Mutating a Minibinder Against an Acyl Carrier Protein

The target was an acyl carrier protein from Nocardia tengchongensis, with the sequence: MIAESVAAETVTRHLGAVLGIDPAAIDPGAALVALPGAESLRLMESLVRIEDELGVELIAQDEQLLMVRTVGDLVGLVVRTGAPA

The starting design was a 91-residue helical minibinder: MEEERERLERVVRRYILIFEVLVSLMIQKLELEAEQNGLDEEEARRKINILNGIKEAFIYKMREMYKEGKSIEEISRVFDEYKRLLVKTVQ

Predicted structure:
Amino acid sequence: MIAESVAAETVTRHLGAVLGIDPAAIDPGAALVALPGAESLRLMESLVRIEDELGVELIAQDEQLLMVRTVGDLVGLVVRTGAPA
Amino acid sequence: MEEERERLERVVRRYILIFEVLVSLMIQKLELEAEQNGLDEEEARRKINILNGIKEAFIYKMREMYKEGKSIEEISRVFDEYKRLLVKTVQ
């Protein structure tokens, strides 16, 4: 089970590190592809890093992952993936 | 031998899923750019159609390579080739 605050901190930290932006400035309502420096390859790398740190299989949730649009959507997926479906 | 075949299947599935996510993110970016008038809508649709075509070709190729028992190295090279096609399309 992953707490929402832990998921949010981890997601924003990896997005910030890969995209070169301040994690604290990342708006949960922001579309992932609209983030400064966002490129699809960089966003994919962020997903892999989040998977590795938290031990979750985000990419294996293909239907749910394809529905993710915003940072908050991604946080929600991480929380759900860390809990039994 | 059974373990090797299962490993190959997992690798192929992982590449297909990664490719699907990449294409989805690229399509989302094109749609955003068209909404913000930074890209013509007809051009965005053309690129989206091309991206979907590359995706379908990649998935077909991965499944064929799995059936043929290709090495992980060969599969990785094909992934890189198709990834470059995606990048070229959106540049």

It lay against the target mainly through its first helix. At one end, binder Arg14 formed a salt bridge with target Glu51. In the middle, binder Ile18, Val21, Leu22 and Leu25 covered a largely nonpolar patch including target Leu41, Leu43, Met44, Ile59, Leu65 and Leu66. Farther along, binder Gln28, Lys29 and Leu32 met target Val33, while Lys83 reached from the third helix to target Leu41.

All structures here were predicted, and every verdict on binding was computed from their interfaces, not measured. Each mutant was made from, and compared with, the best design so far, called the template.

1. The first mutant had asparagine in place of Leu25, which rested on target Ser40 and Leu43. It ranked far lower, and no reliable bound arrangement emerged. A short polar amide was probably a poor substitute for hydrocarbon against this patch.

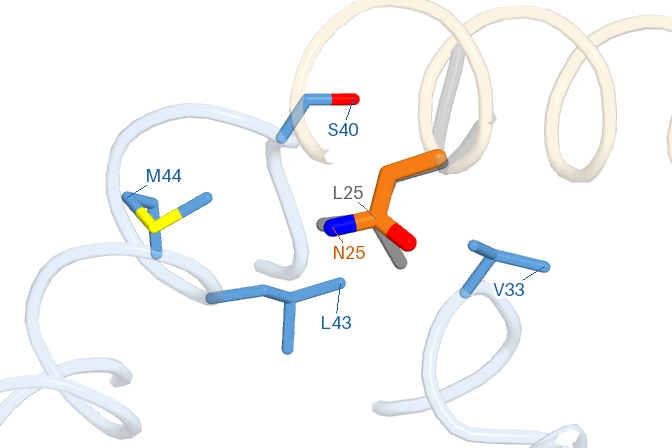
Asparagine (new side chain, orange) in place of Leu25 (old, gray), overlaid on the template's pose near target Val33, Ser40, Leu43 and Met44 (blue). Here and below, any dashes link polar atoms that lie close in one sampled model; the text goes by what most predictions agree on, which may be fewer bonds.

2. Alanine was put in place of Glu56, a second-helix residue with no consistent target contact. Predicted binding was essentially unchanged. The alanine also stayed clear of the target, which likely explains why the lost charge mattered little.

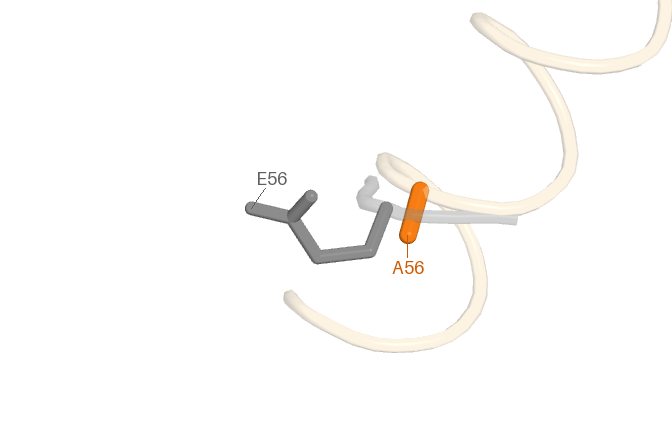
Alanine in place of Glu56, with no target residue close enough to show.

3. This mutant combined alanine in place of Ile18, which lay against target Met44 and Ile59, with lysine in place of Glu20, which grazed target Leu66. The modelled interface improved, and the mutant became the template. Ala18 only brushed its neighbours, while Lys20 leaned on Leu66 and formed a salt bridge with target Glu63. A positive charge plausibly suited this acidic loop, but neither mutation was tested alone, so the credit could not be divided.

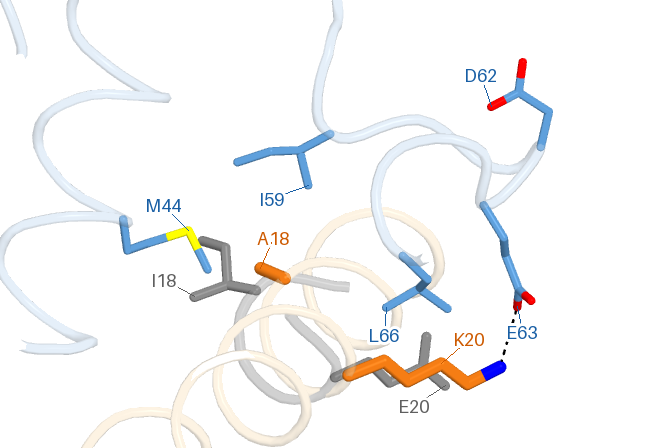
Alanine in place of Ile18 and lysine in place of Glu20, with target Met44, Ile59, Asp62, Glu63 and Leu66.

4. Glutamine was tried in place of Leu22, which in this template touched target Ser40 and Leu41. The mutant ranked much worse, and the prediction found no convincing placement for it. Pressing a polar amide against Leu41 may have cost hydration without repaying it in hydrogen bonds.

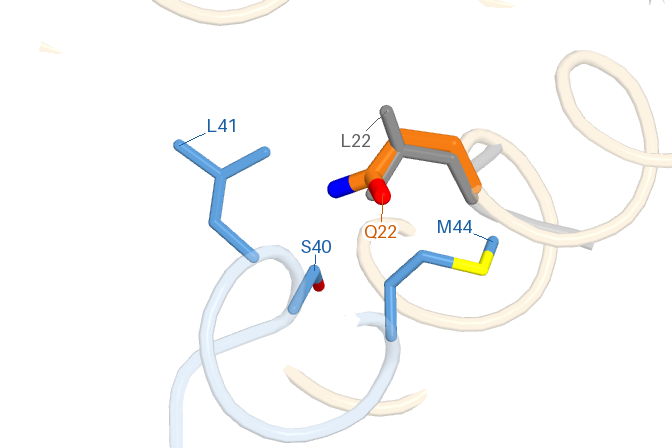
Glutamine in place of Leu22, overlaid on the template's pose beside target Ser40, Leu41 and Met44.

5. Phenylalanine went in place of Leu25, still seated on target Ser40 and Leu43. Predicted binding improved, and the mutation was carried forward. The ring kept those contacts and reached target Leu32, Val33 and Leu47, while binder Leu22 regained a contact with Met44 seen in the starting design. Together with the asparagine result, this suggested a hydrophobic pocket that leucine had only partly filled.

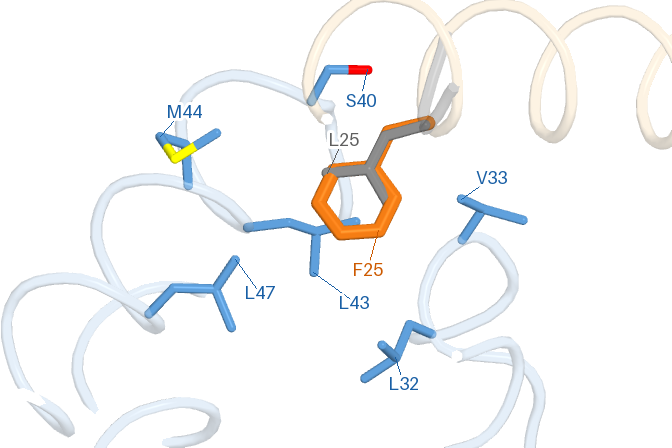
Phenylalanine in place of Leu25, among target Leu32, Val33, Ser40, Leu43, Met44 and Leu47.

6. Aspartate was put in place of Met26, which lay against target Ser40 and hydrogen-bonded to it through the binder's backbone. The modelled interface improved greatly, making this the new template. Asp26 hydrogen-bonded to Ser40; elsewhere, binder Leu17 gained contact with target Glu63, and binder Lys29 lost its bond to the Val33 backbone. A carboxylate is a good acceptor for a serine hydroxyl, and serine often donates such bonds at the start of a helix, so this pairing may have driven the gain.

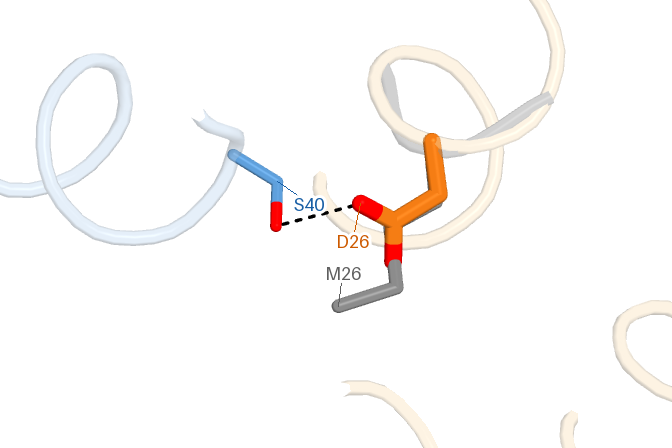
Aspartate in place of Met26, beside target Ser40.

7. The next mutant had methionine in place of Leu17, which touched target Ile59, Ala60, Glu63 and Leu66. It ranked about level, and the template was kept. Methionine met the same residues, apparently serving as an equivalent nonpolar cover.

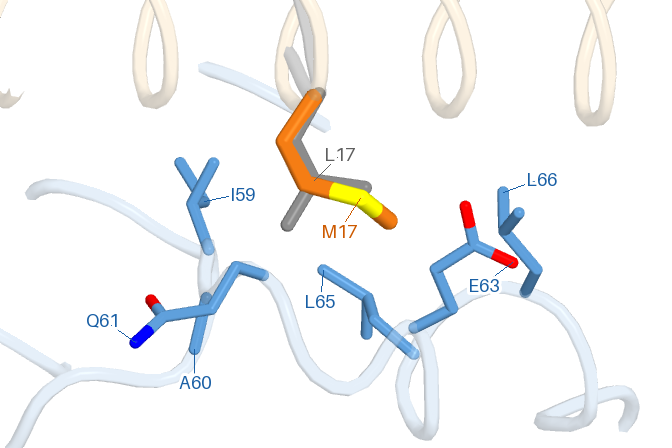
Methionine in place of Leu17, near target Ile59, Ala60, Glu63 and Leu66.

8. Lysine was tried in place of Arg13, which lay along target Gln61 and hydrogen-bonded to it. The ranking hardly moved, so arginine stayed. Lysine kept the contact without the hydrogen bond, suggesting that this bond contributed little.

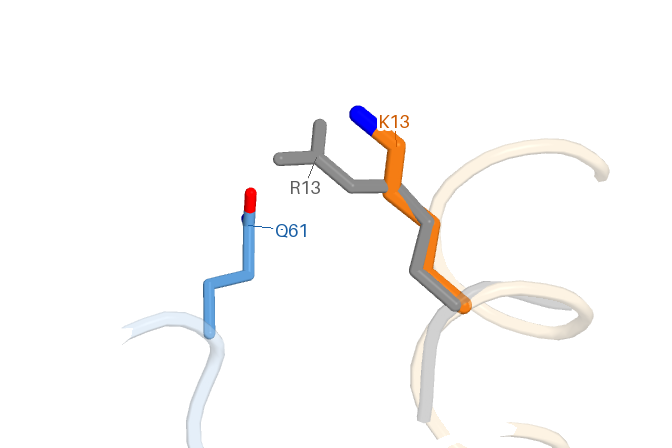
Lysine in place of Arg13, beside target Gln61.

9. Phenylalanine went in place of Leu22, now nestled against target Ser40, Leu41 and Met44. Predicted binding was sharply reduced. The ring touched the same residues, and binder Lys29 recovered its bond to Val33, but binder Leu17, Phe25 and Lys83 lost contact with target Glu63, Leu32 and Leu41, respectively. The bulkier side chain probably shifted the helix, implying that this site required the proper shape as well as nonpolar character.

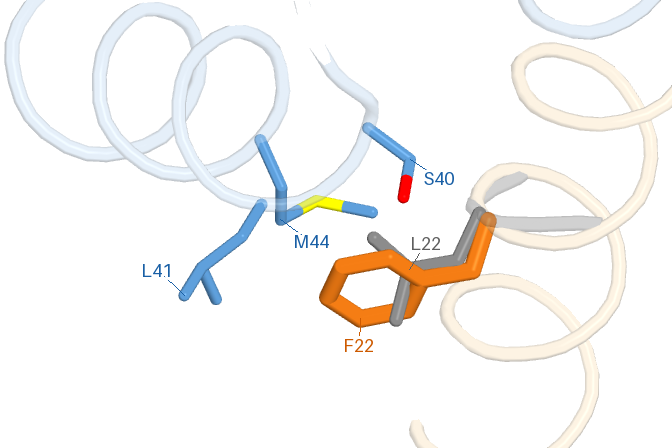
Phenylalanine in place of Leu22, against target Ser40, Leu41 and Met44.

10. Threonine was put in place of Val21, which sat on target Met44, Leu65 and Leu66. The mutant ranked no better or worse and was not adopted. Thr21 lost Leu66 but held Met44 and Leu65, perhaps because its branched shape resembles valine's.

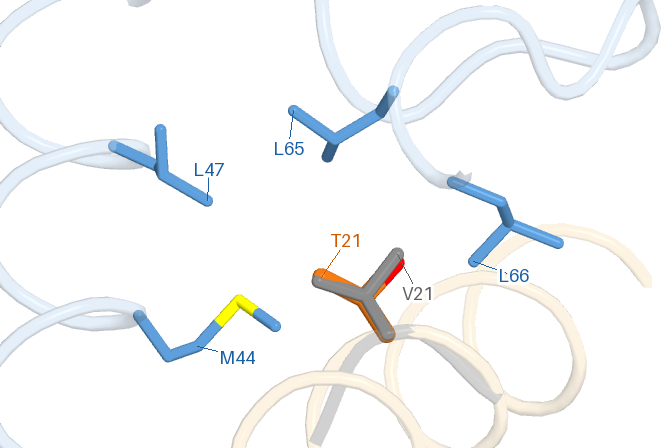
Threonine in place of Val21, near target Met44, Leu47, Leu65 and Leu66.

11. This mutant carried tyrosine in place of Leu22, the residue against target Ser40, Leu41 and Met44. The modelled interface deteriorated badly. Tyrosine kept those neighbours but, as with phenylalanine, binder Lys29 regained its bond to Val33 while binder Lys83 lost Leu41. An aromatic ring again seemed too bulky for the site.

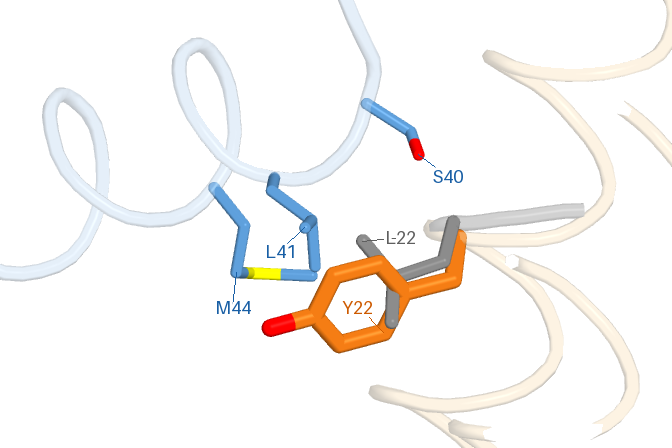
Tyrosine in place of Leu22, against target Ser40, Leu41 and Met44.

12. Leucine was tried in place of Ser24, which only skimmed target Leu66 and Arg69. The mutant ranked far below the template. Leu24 pressed on Leu65 and Leu66, binder Gln28 bonded to the target Val68 backbone, and binder Leu17 picked up target Asp62. However, Leu17 left Ile59 and Ala60, and binder Arg14 lost its hydrogen bond to the Ile59 backbone. The added bulk may have levered the helix away from that loop.

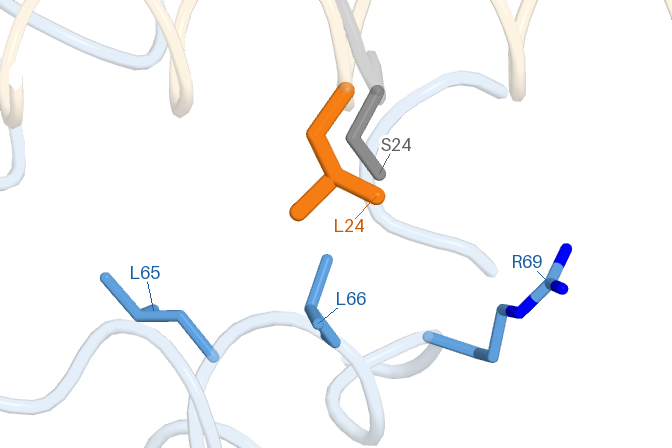
Leucine in place of Ser24, near target Leu65, Leu66 and Arg69.

13. Alanine went in place of Asn49, on the second helix and without lasting target contact. Predicted binding stayed much the same, as did the template. The new residue likewise lay outside the interface.

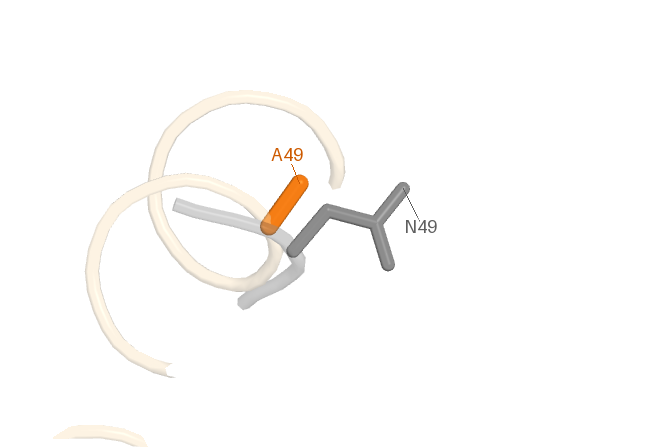
Alanine in place of Asn49, with no target residue near enough to draw.

14. Asparagine was put in place of Leu17, which covered target Ile59, Ala60, Glu63 and Leu66. The ranking was about even, and leucine was retained. Asn17 touched Ile59 and Asp62 and bonded to the Ile59 backbone, while binder Arg14 lost its bond there. Binder Lys20 switched its salt bridge from Glu63 to Asp62, and binder Val21 lost Leu66. This partly polar loop seemed to accept either nonpolar packing or hydrogen bonding.

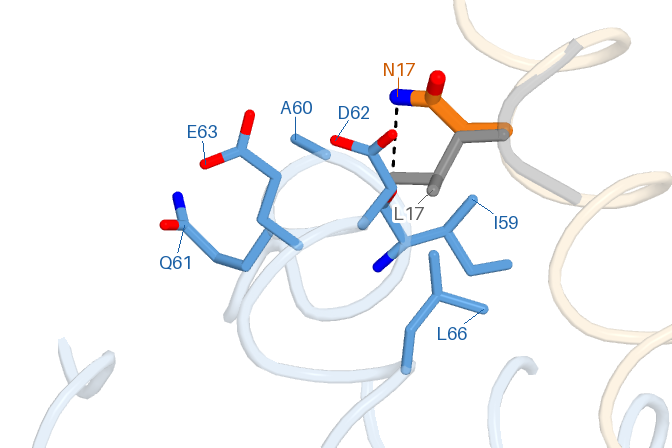
Asparagine in place of Leu17, near target Ile59, Ala60, Asp62, Glu63 and Leu66.

15. This mutant had phenylalanine in place of Arg14 and isoleucine in place of Leu22. Arg14 had paired with target Glu51 and both touched Ile59 and bonded to its backbone; Leu22 had met Ser40, Leu41 and Met44. Predicted binding fell steeply. Phe14 kept only the packing against Ile59, Ile22 lost Ser40, and binder Leu17 lost Ile59, Ala60 and Glu63. The missing polar bonds, the altered branching at position 22, or both could have been responsible.

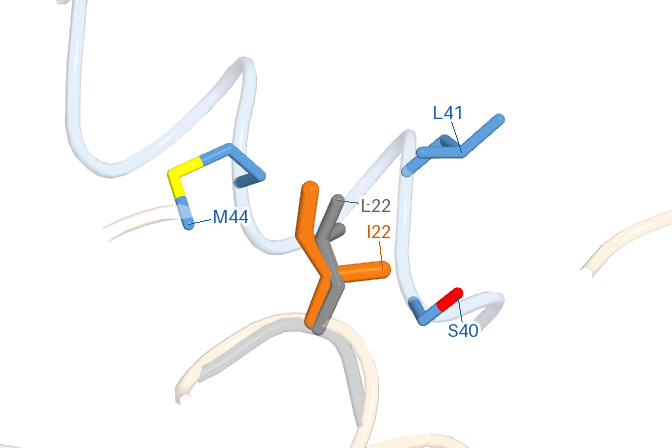
Isoleucine in place of Leu22, near target Ser40, Leu41 and Met44.

16. Glutamate was tried in place of Ile50, a second-helix residue making no regular contact with the target. The modelled interface neither improved nor deteriorated appreciably, and the template stood. The added charge presumably lay too far away to matter.

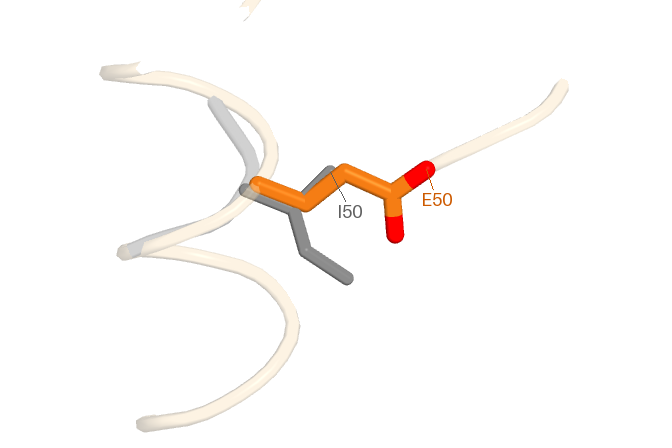
Glutamate in place of Ile50, with no target residue within drawing range.

17. Threonine in place of Val21, which touched target Met44, Leu65 and Leu66, was combined with glutamate in place of Ala57, which had no persistent target contact. The mutant ranked alongside the template and did not replace it. Thr21 again lost only Leu66, and Glu57 stayed off the target, consistent with threonine's neutral result alone.

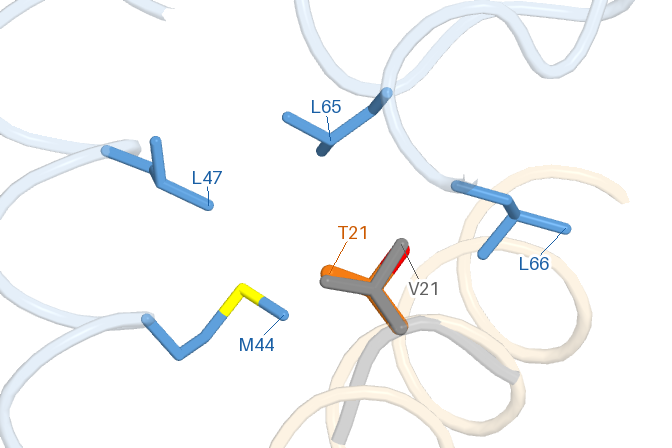
Threonine in place of Val21, with target Met44, Leu47, Leu65 and Leu66.

The best design was therefore mutant 6, carrying Ala18, Lys20, Phe25 and Asp26. It ranked far above the starting design, with a confidently predicted interface. Its sequence was: MEEERERLERVVRRYILAFKVLVSFDIQKLELEAEQNGLDEEEARRKINILNGIKEAFIYKMREMYKEGKSIEEISRVFDEYKRLLVKTVQ

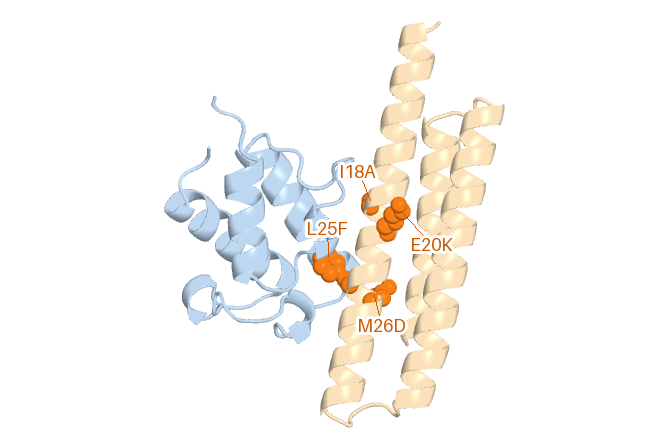
The final complex, with the target pale blue, the binder pale orange and the side chains changed from the start as orange spheres.

The predictions favored a helix with a closely fitted nonpolar centre and polar partners on either side. On the binder, position 25 was best served by phenylalanine, reaching target Leu32, Val33, Leu43 and Leu47, and position 22 by leucine, against Leu41 and Met44. A small branched residue sufficed at 21. Aspartate was favored at 26, facing target Ser40, as was lysine at 20, facing Glu63, when combined with alanine at 18. Arg14, paired with target Glu51, seemed worth keeping, although it was never changed alone. Positions 13 and 17 tolerated the substitutions tried, as did the second helix. The features to avoid were polar amides at 22 or 25, aromatic rings at 22, and a bulky residue such as leucine at 24.